Scientist: The target is a TfoX/Sxy family protein from Streptomyces, possibly just one domain of it: MTPDELFDRVADKLTPLEVSTGKLFGKRALKVHGKAFACLKGDYLAFKLGEGTPAHTKALALPGSELFDASGKNQPFKDWVAVPQTHADQWLRLSKTALKTLTP

The starting binder is a nanobody, numbered sequentially along its chain: QVQLVESGGGLVQPGGSLRLSCAASGFEDEVDAMGWYRQAPGKQRELVARFLGFGFAKYADSVKGRFTISGDNAKNTVYLQMNSLKPEDTAVYYCNAYGIYENPFSPDYEYWGQGTQVTVSS

Folding the sequences together gives this model.
């Protein structure tokens, strides 16, 4: 499956929770009530997990994962973790975890 | 097994208030959303309010400003405060719990309570 197809599957599963697709920095994103919590860049899905949280630490430890460098200019967001497609089986779980970090 | 137990229904005069409660038990994890639907005689079941478990709530237009949904995620419990009740709010109110498995190929799960009657009449 392509990264876009895998992203679409995650988005479809989360629709019942008011999640929709949109854009963040020109890239496809998962949003709820106007707030983005996941962003697709290439074959990585990045998740807003919060710097210093257990979820952030665990996601960053997945092989090939890194902080989210949305621009590609080596200026990553410290609170987002980009997880490669090789761990796409965890993308739905990570998306739900990122949802729980949002505040109204 | 999984159970949803509603309480707080009853008879009230127009302009009155009621507070519905729903407690869910038998789930292994927190559910992803809980809410209230209602069904009046001869009508389809409609969403009233939904609490998504991360501080977001959705309301039907007909109840905005009058009804408030709140939850306690640690107890899988949801409440509906109903103020300024009108005769058109008369219905059976059903608690709903909704969950999405982490396995994307598993079907979502959804459970319904037995319903509690709310009657708004002079």
């Amino acid at each position: 499956m392509t990264p876009d197809e895998l992203f679409d599957r995650v988005a479809d599963k989360l629709t019942p929770l008011e999640v929709s697709t949109g854009k963040l920095f020109g890239k496809r994103a998962l949003k709820v009530h106007g707030k983005a919590f996941a962003c697709l860049k290439g074959d990585y899905l990045a998740f807003k997990l919060g710097e210093g949280t257990p979820a952030h630490t665990k996601a960053l430890a997945l092989p090939g994962s890194e902080l989210f460098d949305a621009s590609g200019k080596n200026q990553p967001f410290k609170d987002w973790v980009a997880v490669p497609q090789t761990h796409a089986d965890q993308w739905l779980r990570l998306s739900k975890t990122a949802l729980k970090t949002l505040t109204p | 097994q999984v159970q949803l137990v509603e309480s707080g229904g009853g008879l009230v005069q127009p302009g009155g208030s009621l507070r519905l409660s729903c407690a869910a038990s038998g789930f292994e994890d927190e559910v992803d959303a809980m809410g209230w639907y209602r069904q009046a005689p001869g009508k389809q079941r409609e969403l009233v309010a939904r609490f998504l478990g991360f501080g977001f709530a959705k309301y039907a237009d007909s109840v905005k400003g009058r009804f408030t949904i709140s939850g306690d995620n640690a107890k899988n419990t949801v409440y509906l405060q109903m103020n300024s009740l009108k005769p058109e709010d008369t219905a059976v109110y059903y608690c709903n719990a909704y969950g999405i498995y982490e396995n994307p190929f598993s079907p979502d799960y959804e459970y319904w309570g037995q319903g509690t009657q709310v009657t708004v009449s002079s």

Colleague: The structures and binding changes here are all computed predictions, not experimental observations.

Scientist: The first trial is R50P/F56W, in CDR2. R50 hydrogen-bonds to the backbone of target P16, and F56 rests against target V32, H33, L102 and P104. Does the variant gain or lose affinity?

Colleague: It loses a great deal of predicted affinity, and no reliable binding pose emerges. Proline cannot donate that hydrogen bond and may distort the strand, while tryptophan may be too bulky. Either could be responsible.

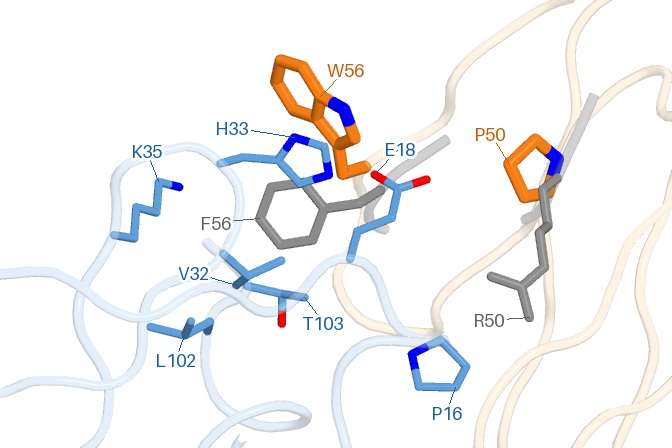
R50P and F56W near target P16, V32, H33 and L102, with old side chains gray, new ones orange and target residues blue. Each close-up shows one of several predicted models, with close polar atoms joined by dashes; the text follows the consensus of the predictions, so the two can differ.

Scientist: Next is E102N/S106A, in CDR3. E102 lies against target R93, and the backbone of S106 hydrogen-bonds to target K13. Would it bind better or worse than the starting design?

Colleague: Better, by prediction, so it becomes the incumbent. N102 keeps the R93 contact and adds a hydrogen bond to target K96, while A106 preserves the backbone bond, which needs no hydroxyl. The added bond may explain the gain, though neither mutation appears alone.

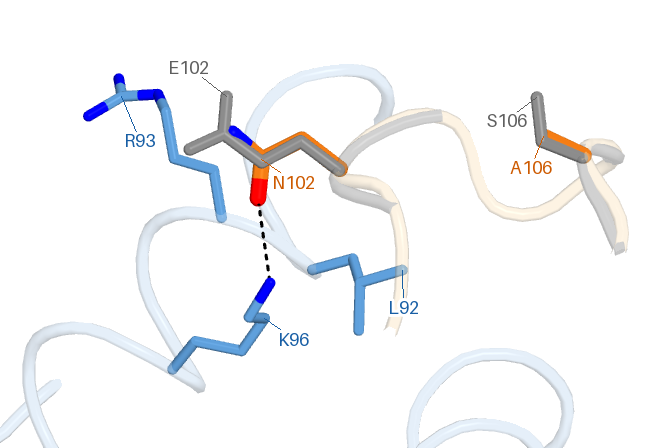
E102N and S106A, with target L92, R93 and K96.

Scientist: Binder G55 only grazes target P104, and Y98 sits against target P16. What does G55Q/Y98I do to the interaction?

Colleague: It loosens the modelled interaction greatly. Q55 hydrogen-bonds to the backbone of target K100 and L102, and I98 still meets P16, though binder F54 leaves target L99. These contacts don't readily explain so large a drop.

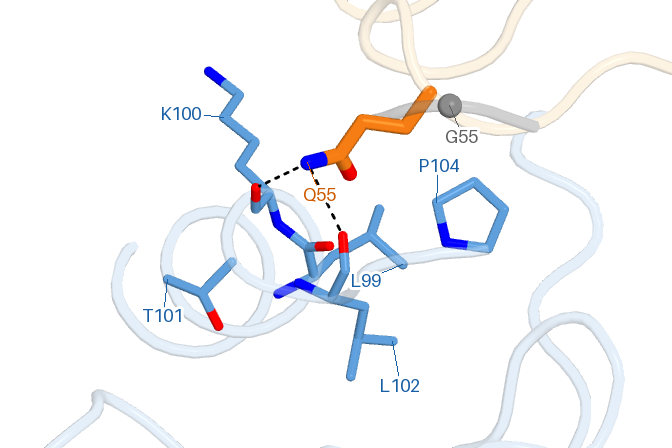
G55Q, with target L99, K100, L102 and P104.

Scientist: Binder F54 contacts target L99, and binder P104 contacts target R9 and L92. Does F54G/P104I gain or lose affinity?

Colleague: It gains predicted affinity and is the new incumbent. I104 keeps both contacts and also reaches target K13, plausibly fitting against the hydrocarbon stems of those basic residues. G54 touches little, but binder D32 now packs against target K96, and F56 against target V32. The credit could belong to either mutation.

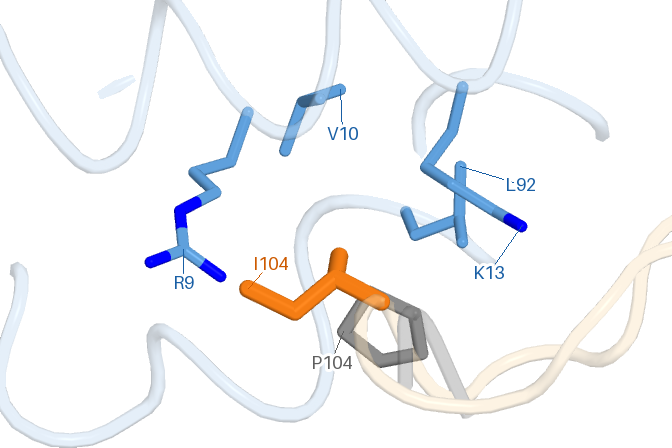
P104I, with target R9, V10, K13 and L92.

Scientist: I'm considering R50W/N102E. R50 bonds to target P16's backbone, while N102 touches target R93 and bonds to target K96. Better or worse than the incumbent?

Colleague: Worse; predicted binding drops. Both hydrogen bonds disappear, as does a salt bridge between binder E30 and target K100. E102 still touches R93 but forms no salt bridge, so opposite charge alone seems insufficient.

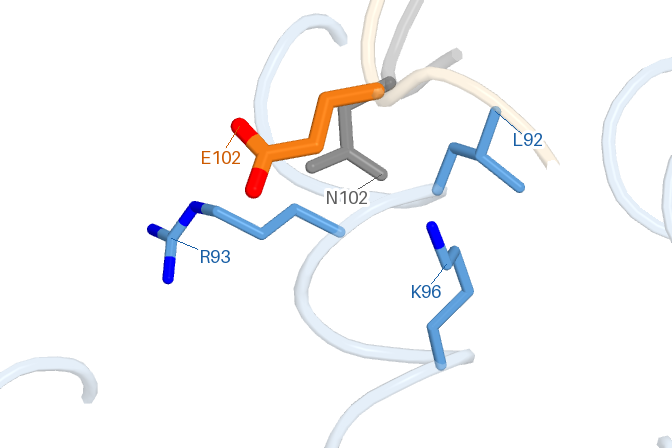
N102E, with target L92, R93 and K96.

Scientist: Binder I100 nestles against target K13, L14 and L17, with a backbone bond to target K96. I104 touches target R9, K13 and L92. What does I100Q/I104K do?

Colleague: It weakens the predicted interaction sharply. Q100 keeps the backbone bond and adds a hydrogen bond to K13's backbone, but leaves both leucines. K104 puts a positive charge beside R9. Lost hydrophobic packing and repulsion probably both contribute.

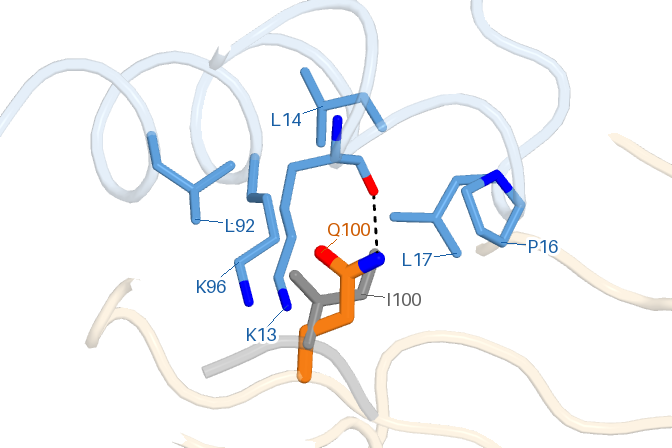
I100Q, with target K13, L14, L17 and K96.

Scientist: G55E/I100T changes the glycine skimming target P104 and that same isoleucine. Is affinity gained or lost?

Colleague: Much is lost in the prediction. E55 scarcely reaches the target, and T100 keeps K13 and the backbone bond but loses target L14 and L17. Threonine is branched like isoleucine, yet probably too short and polar for those leucines.

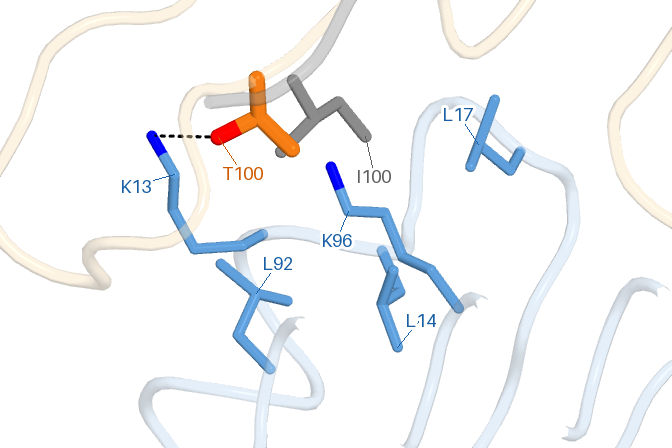
I100T, with target K13, L14, L17 and K96.

Scientist: R50T/Y98A replaces both binder residues that contact target P16. Is it worth ordering over the incumbent?

Colleague: No, it is expected to bind far worse. Neither small side chain keeps a stable target contact, suggesting that engaging this proline takes more reach.

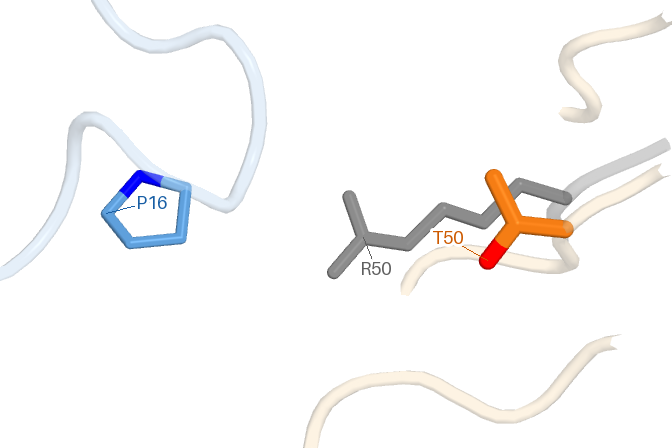
R50T, with target P16.

Scientist: Binder L52 leans on target E18, and F56 now spans target V32, H33, L102, T103 and P104. How does L52K/F56L affect the interaction?

Colleague: The computed interaction loosens. K52 forms a salt bridge with E18, but L56 retains only H33 and P104. The new charge pair apparently doesn't make up for the reduced coverage.

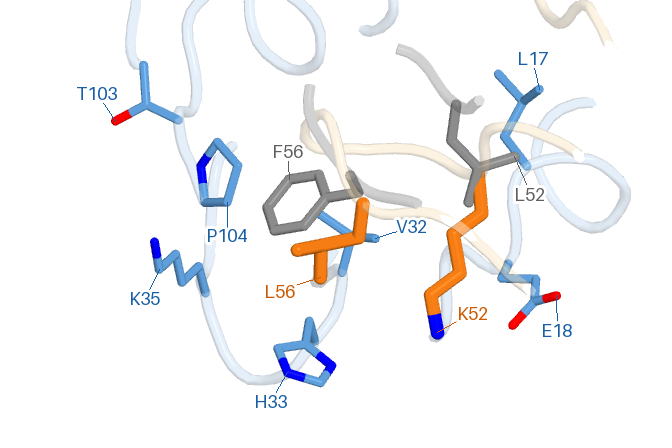
L52K and F56L, with target E18, V32, H33 and P104.

Scientist: D32, in CDR1, touches target L17 and forms a salt bridge with target K96. Binder F105 just brushes target R9. Does D32N/F105D gain or lose affinity?

Colleague: Neither; predicted affinity is about the same, so the incumbent stays. N32 keeps L17 but loses K96, while D105 pairs with R9. One salt bridge may offset the other.

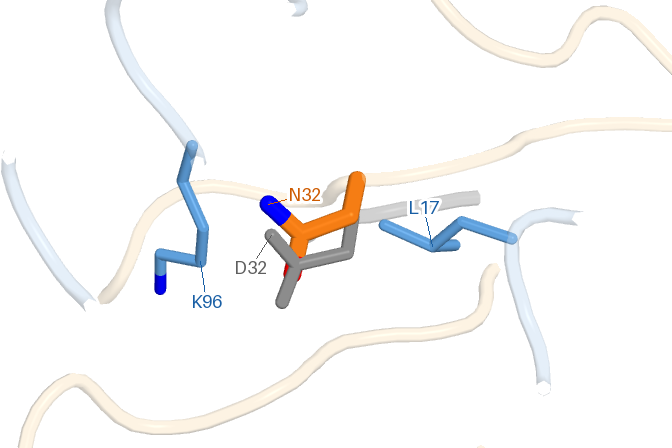
D32N, with target L17 and K96.

Scientist: D32F/I100L swaps that aspartate and the isoleucine lying against target K13, L14 and L17. Would it bind better or worse?

Colleague: Far worse, according to the prediction. F32 contacts target L17, K96 and L99 but sacrifices the salt bridge. L100 keeps only its backbone bond to K96. Leucine is hydrophobic too, so shape may matter here, although F32 could share the blame.

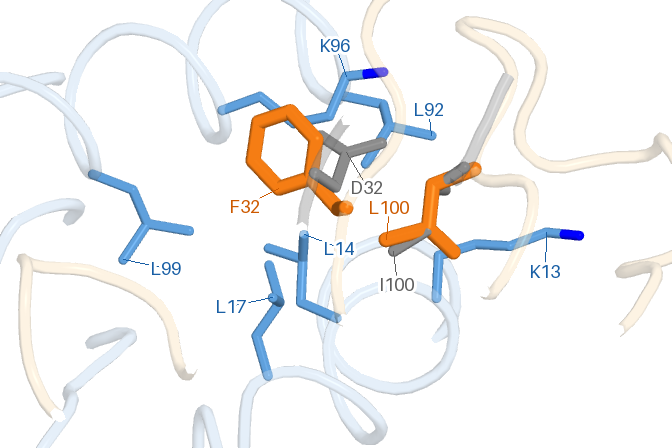
D32F and I100L, with target K13, L14, L17, K96 and L99.

Scientist: I100S/Y101F changes that isoleucine again, plus a neighbor that lightly touches target L92 and K96. What happens to the interaction?

Colleague: It is predicted to loosen. F101 stays peripheral, and S100 gains another hydrogen bond to K96 but gives up the packing on target K13, L14 and L17, the likelier cause.

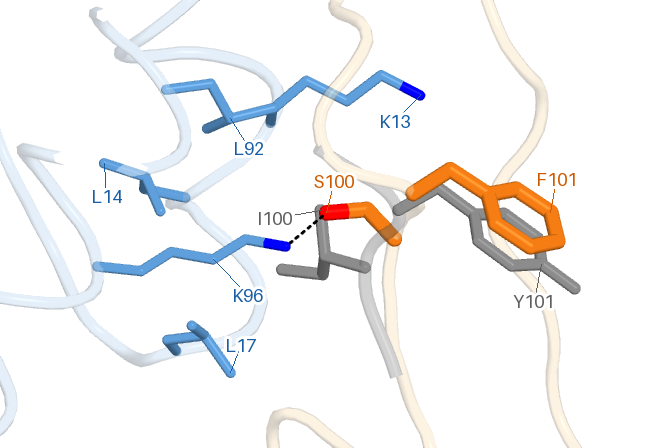
I100S and Y101F, with target K13, L14, L17, L92 and K96.

Scientist: Binder Y98 rests on target P16, and N102 contacts target R93 and K96. Does Y98V/N102F gain or lose affinity?

Colleague: Predicted affinity falls steeply. V98 hardly reaches P16, and F102 touches both basic residues but cannot hydrogen-bond. Every Y98 replacement has accompanied a large loss, which suggests the ring matters, though each came with another mutation.

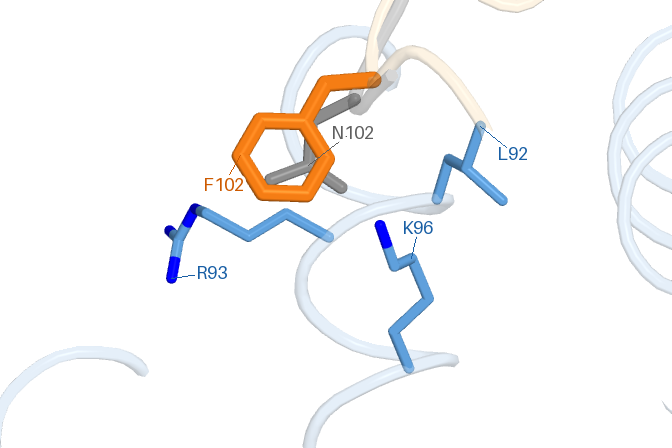
N102F, with target L92, R93 and K96.

Scientist: What about L52N/G55F, where L52 contacts target E18 and G55 grazes target P104? Better or worse?

Colleague: Neither; modelled binding is about the same. N52 bonds to E18 and touches target L17, while F55 covers target L102, T103 and P104. Meanwhile binder R50 loses its hydrogen bond and I100 leaves target L14, so gains and losses may cancel. Position 55 can apparently take a large side chain.

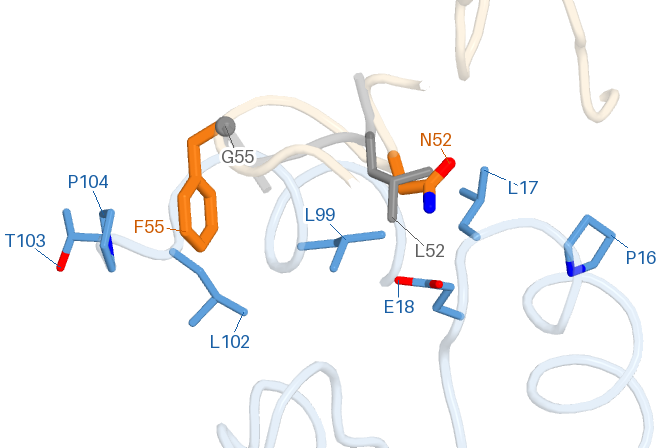
L52N and G55F, with target L17, E18, L102, T103 and P104.

Scientist: F56R/Y101N replaces the ring spanning target V32, H33 and the C-terminal residues, and the tyrosine near target L92 and K96. What does that do?

Colleague: Nothing notable; the predicted interaction holds. R56 bonds to the backbone of target L17 and packs against target V32 and L99, perhaps replacing what the ring supplied. N101 remains marginal.

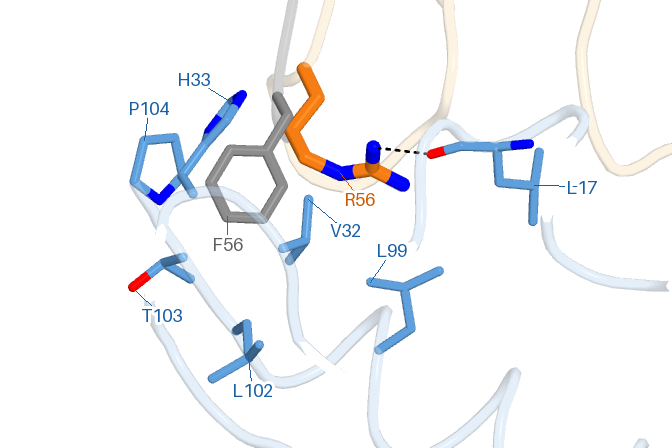
F56R, with target L17, V32, H33 and L99.

Scientist: A57T/Y101N pairs that tyrosine mutation with one at an alanine that brushes target H33. Any gain or loss?

Colleague: Predicted affinity is essentially unchanged. T57 makes no lasting contact, and N101 only skims target K13 and L92. Both seem to sit at the edge of the interface.

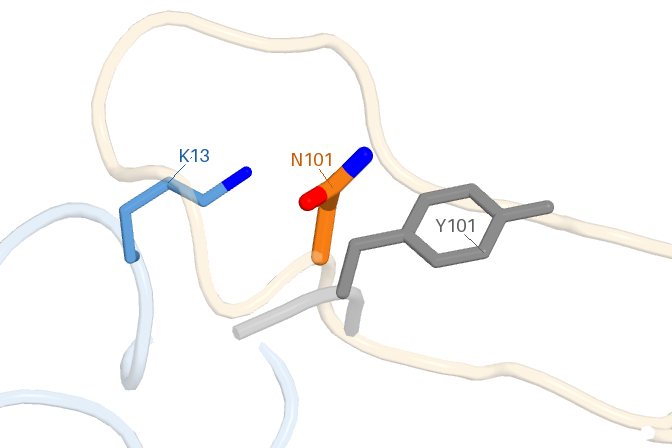
Y101N, with target K13.

Scientist: Binder Y101 is close to target L92 and K96, and F105 to target R9, all light contacts. Would Y101K/F105Y bind better or worse?

Colleague: About the same, by prediction. K101 grazes target L92, and Y105 grazes target M1 and R9, probably too lightly to matter.

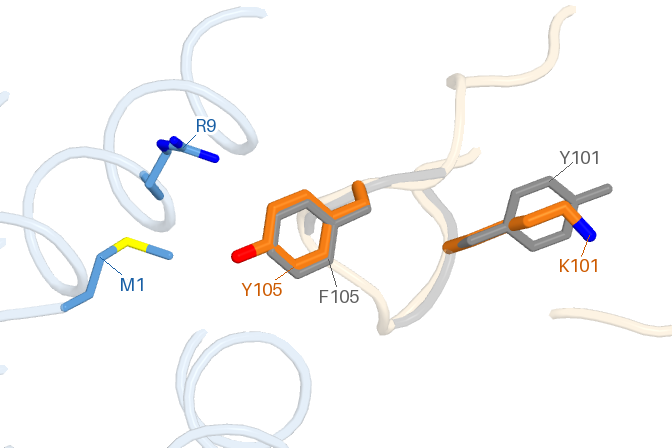
Y101K and F105Y, with target M1 and R9.

Scientist: F56R/N102D changes the ring over target V32 and H33, and the asparagine bonded to target K96. What does it do to the interaction?

Colleague: The computed interaction holds, without improving. R56 makes the same contacts as before, and D102 forms a salt bridge with K96 while still touching target R93. A short polar side chain seems to suit this spot, charged or neutral.

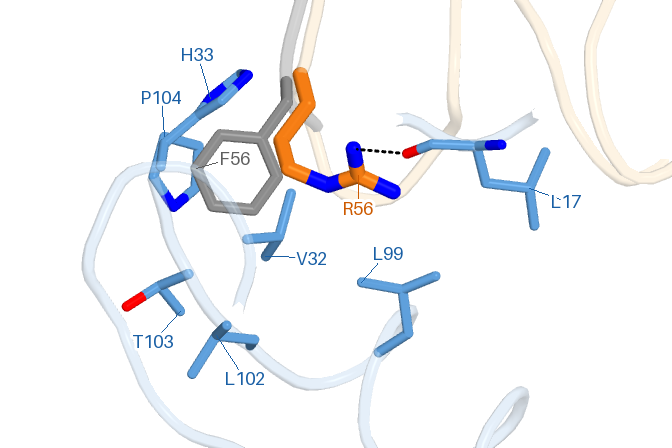
F56R, with target L17, V32, H33 and L99.

Scientist: Binder G53 scarcely touches target L99, and A57 scarcely touches target H33. Does G53L/A57T gain or lose affinity?

Colleague: It gains predicted affinity and becomes the incumbent. L53 packs against target L17, K96, L99 and K100, and binder F56 adds target L99. T57 stays peripheral and was part of a neutral pair earlier, so the likely cause is leucine filling space that glycine left empty.

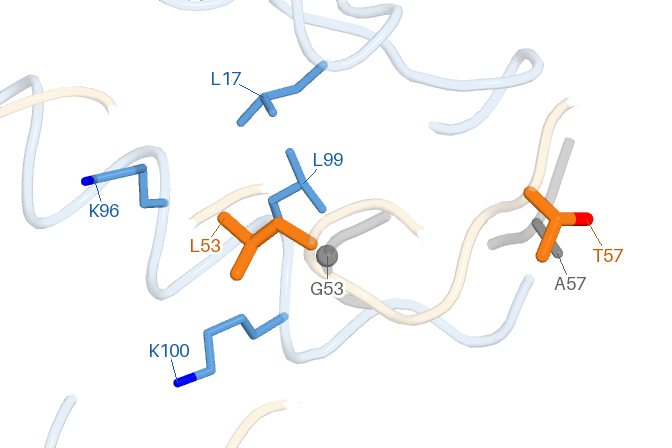
G53L and A57T, with target L17, K96, L99 and K100.

Scientist: Which design is best overall?

Colleague: That one, carrying G53L/F54G/A57T/E102N/P104I/S106A. It is predicted to bind far better than the start, with a confidently modelled interface: QVQLVESGGGLVQPGGSLRLSCAASGFEDEVDAMGWYRQAPGKQRELVARFLLGGFTKYADSVKGRFTISGDNAKNTVYLQMNSLKPEDTAVYYCNAYGIYNNIFAPDYEYWGQGTQVTVSS

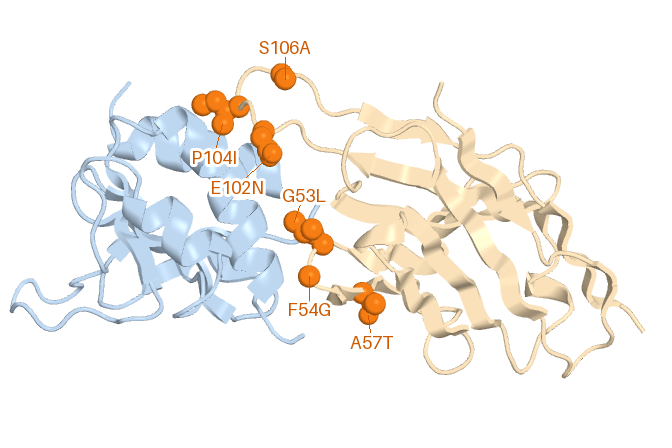
The final complex, with the target pale blue, the binder pale orange and side chains that differ from the start as orange spheres.

Scientist: So what does this target want from a binder?

Colleague: The predictions favor close hydrophobic packing with polar contacts around it, though paired mutations make individual roles uncertain. In the binder, that means isoleucine at 100 against target K13, L14 and L17, leucine at 53 against target L17 and L99, and isoleucine at 104 against target R9, V10, K13 and L92. They favor keeping binder R50 and Y98 at target P16, phenylalanine or arginine at 56, and asparagine or aspartate at 102 for target K96.

The final model also has salt bridges from binder E30, D32 and D108 to target K100, K96 and K13 respectively, and from binder K58 to target E18. Binder positions 57, 101 and 105 look tolerant. The predictions argue against replacing I100, even with leucine, shrinking R50 or Y98, putting lysine at 104 beside target R9, or counting on a new polar bond to repay lost packing.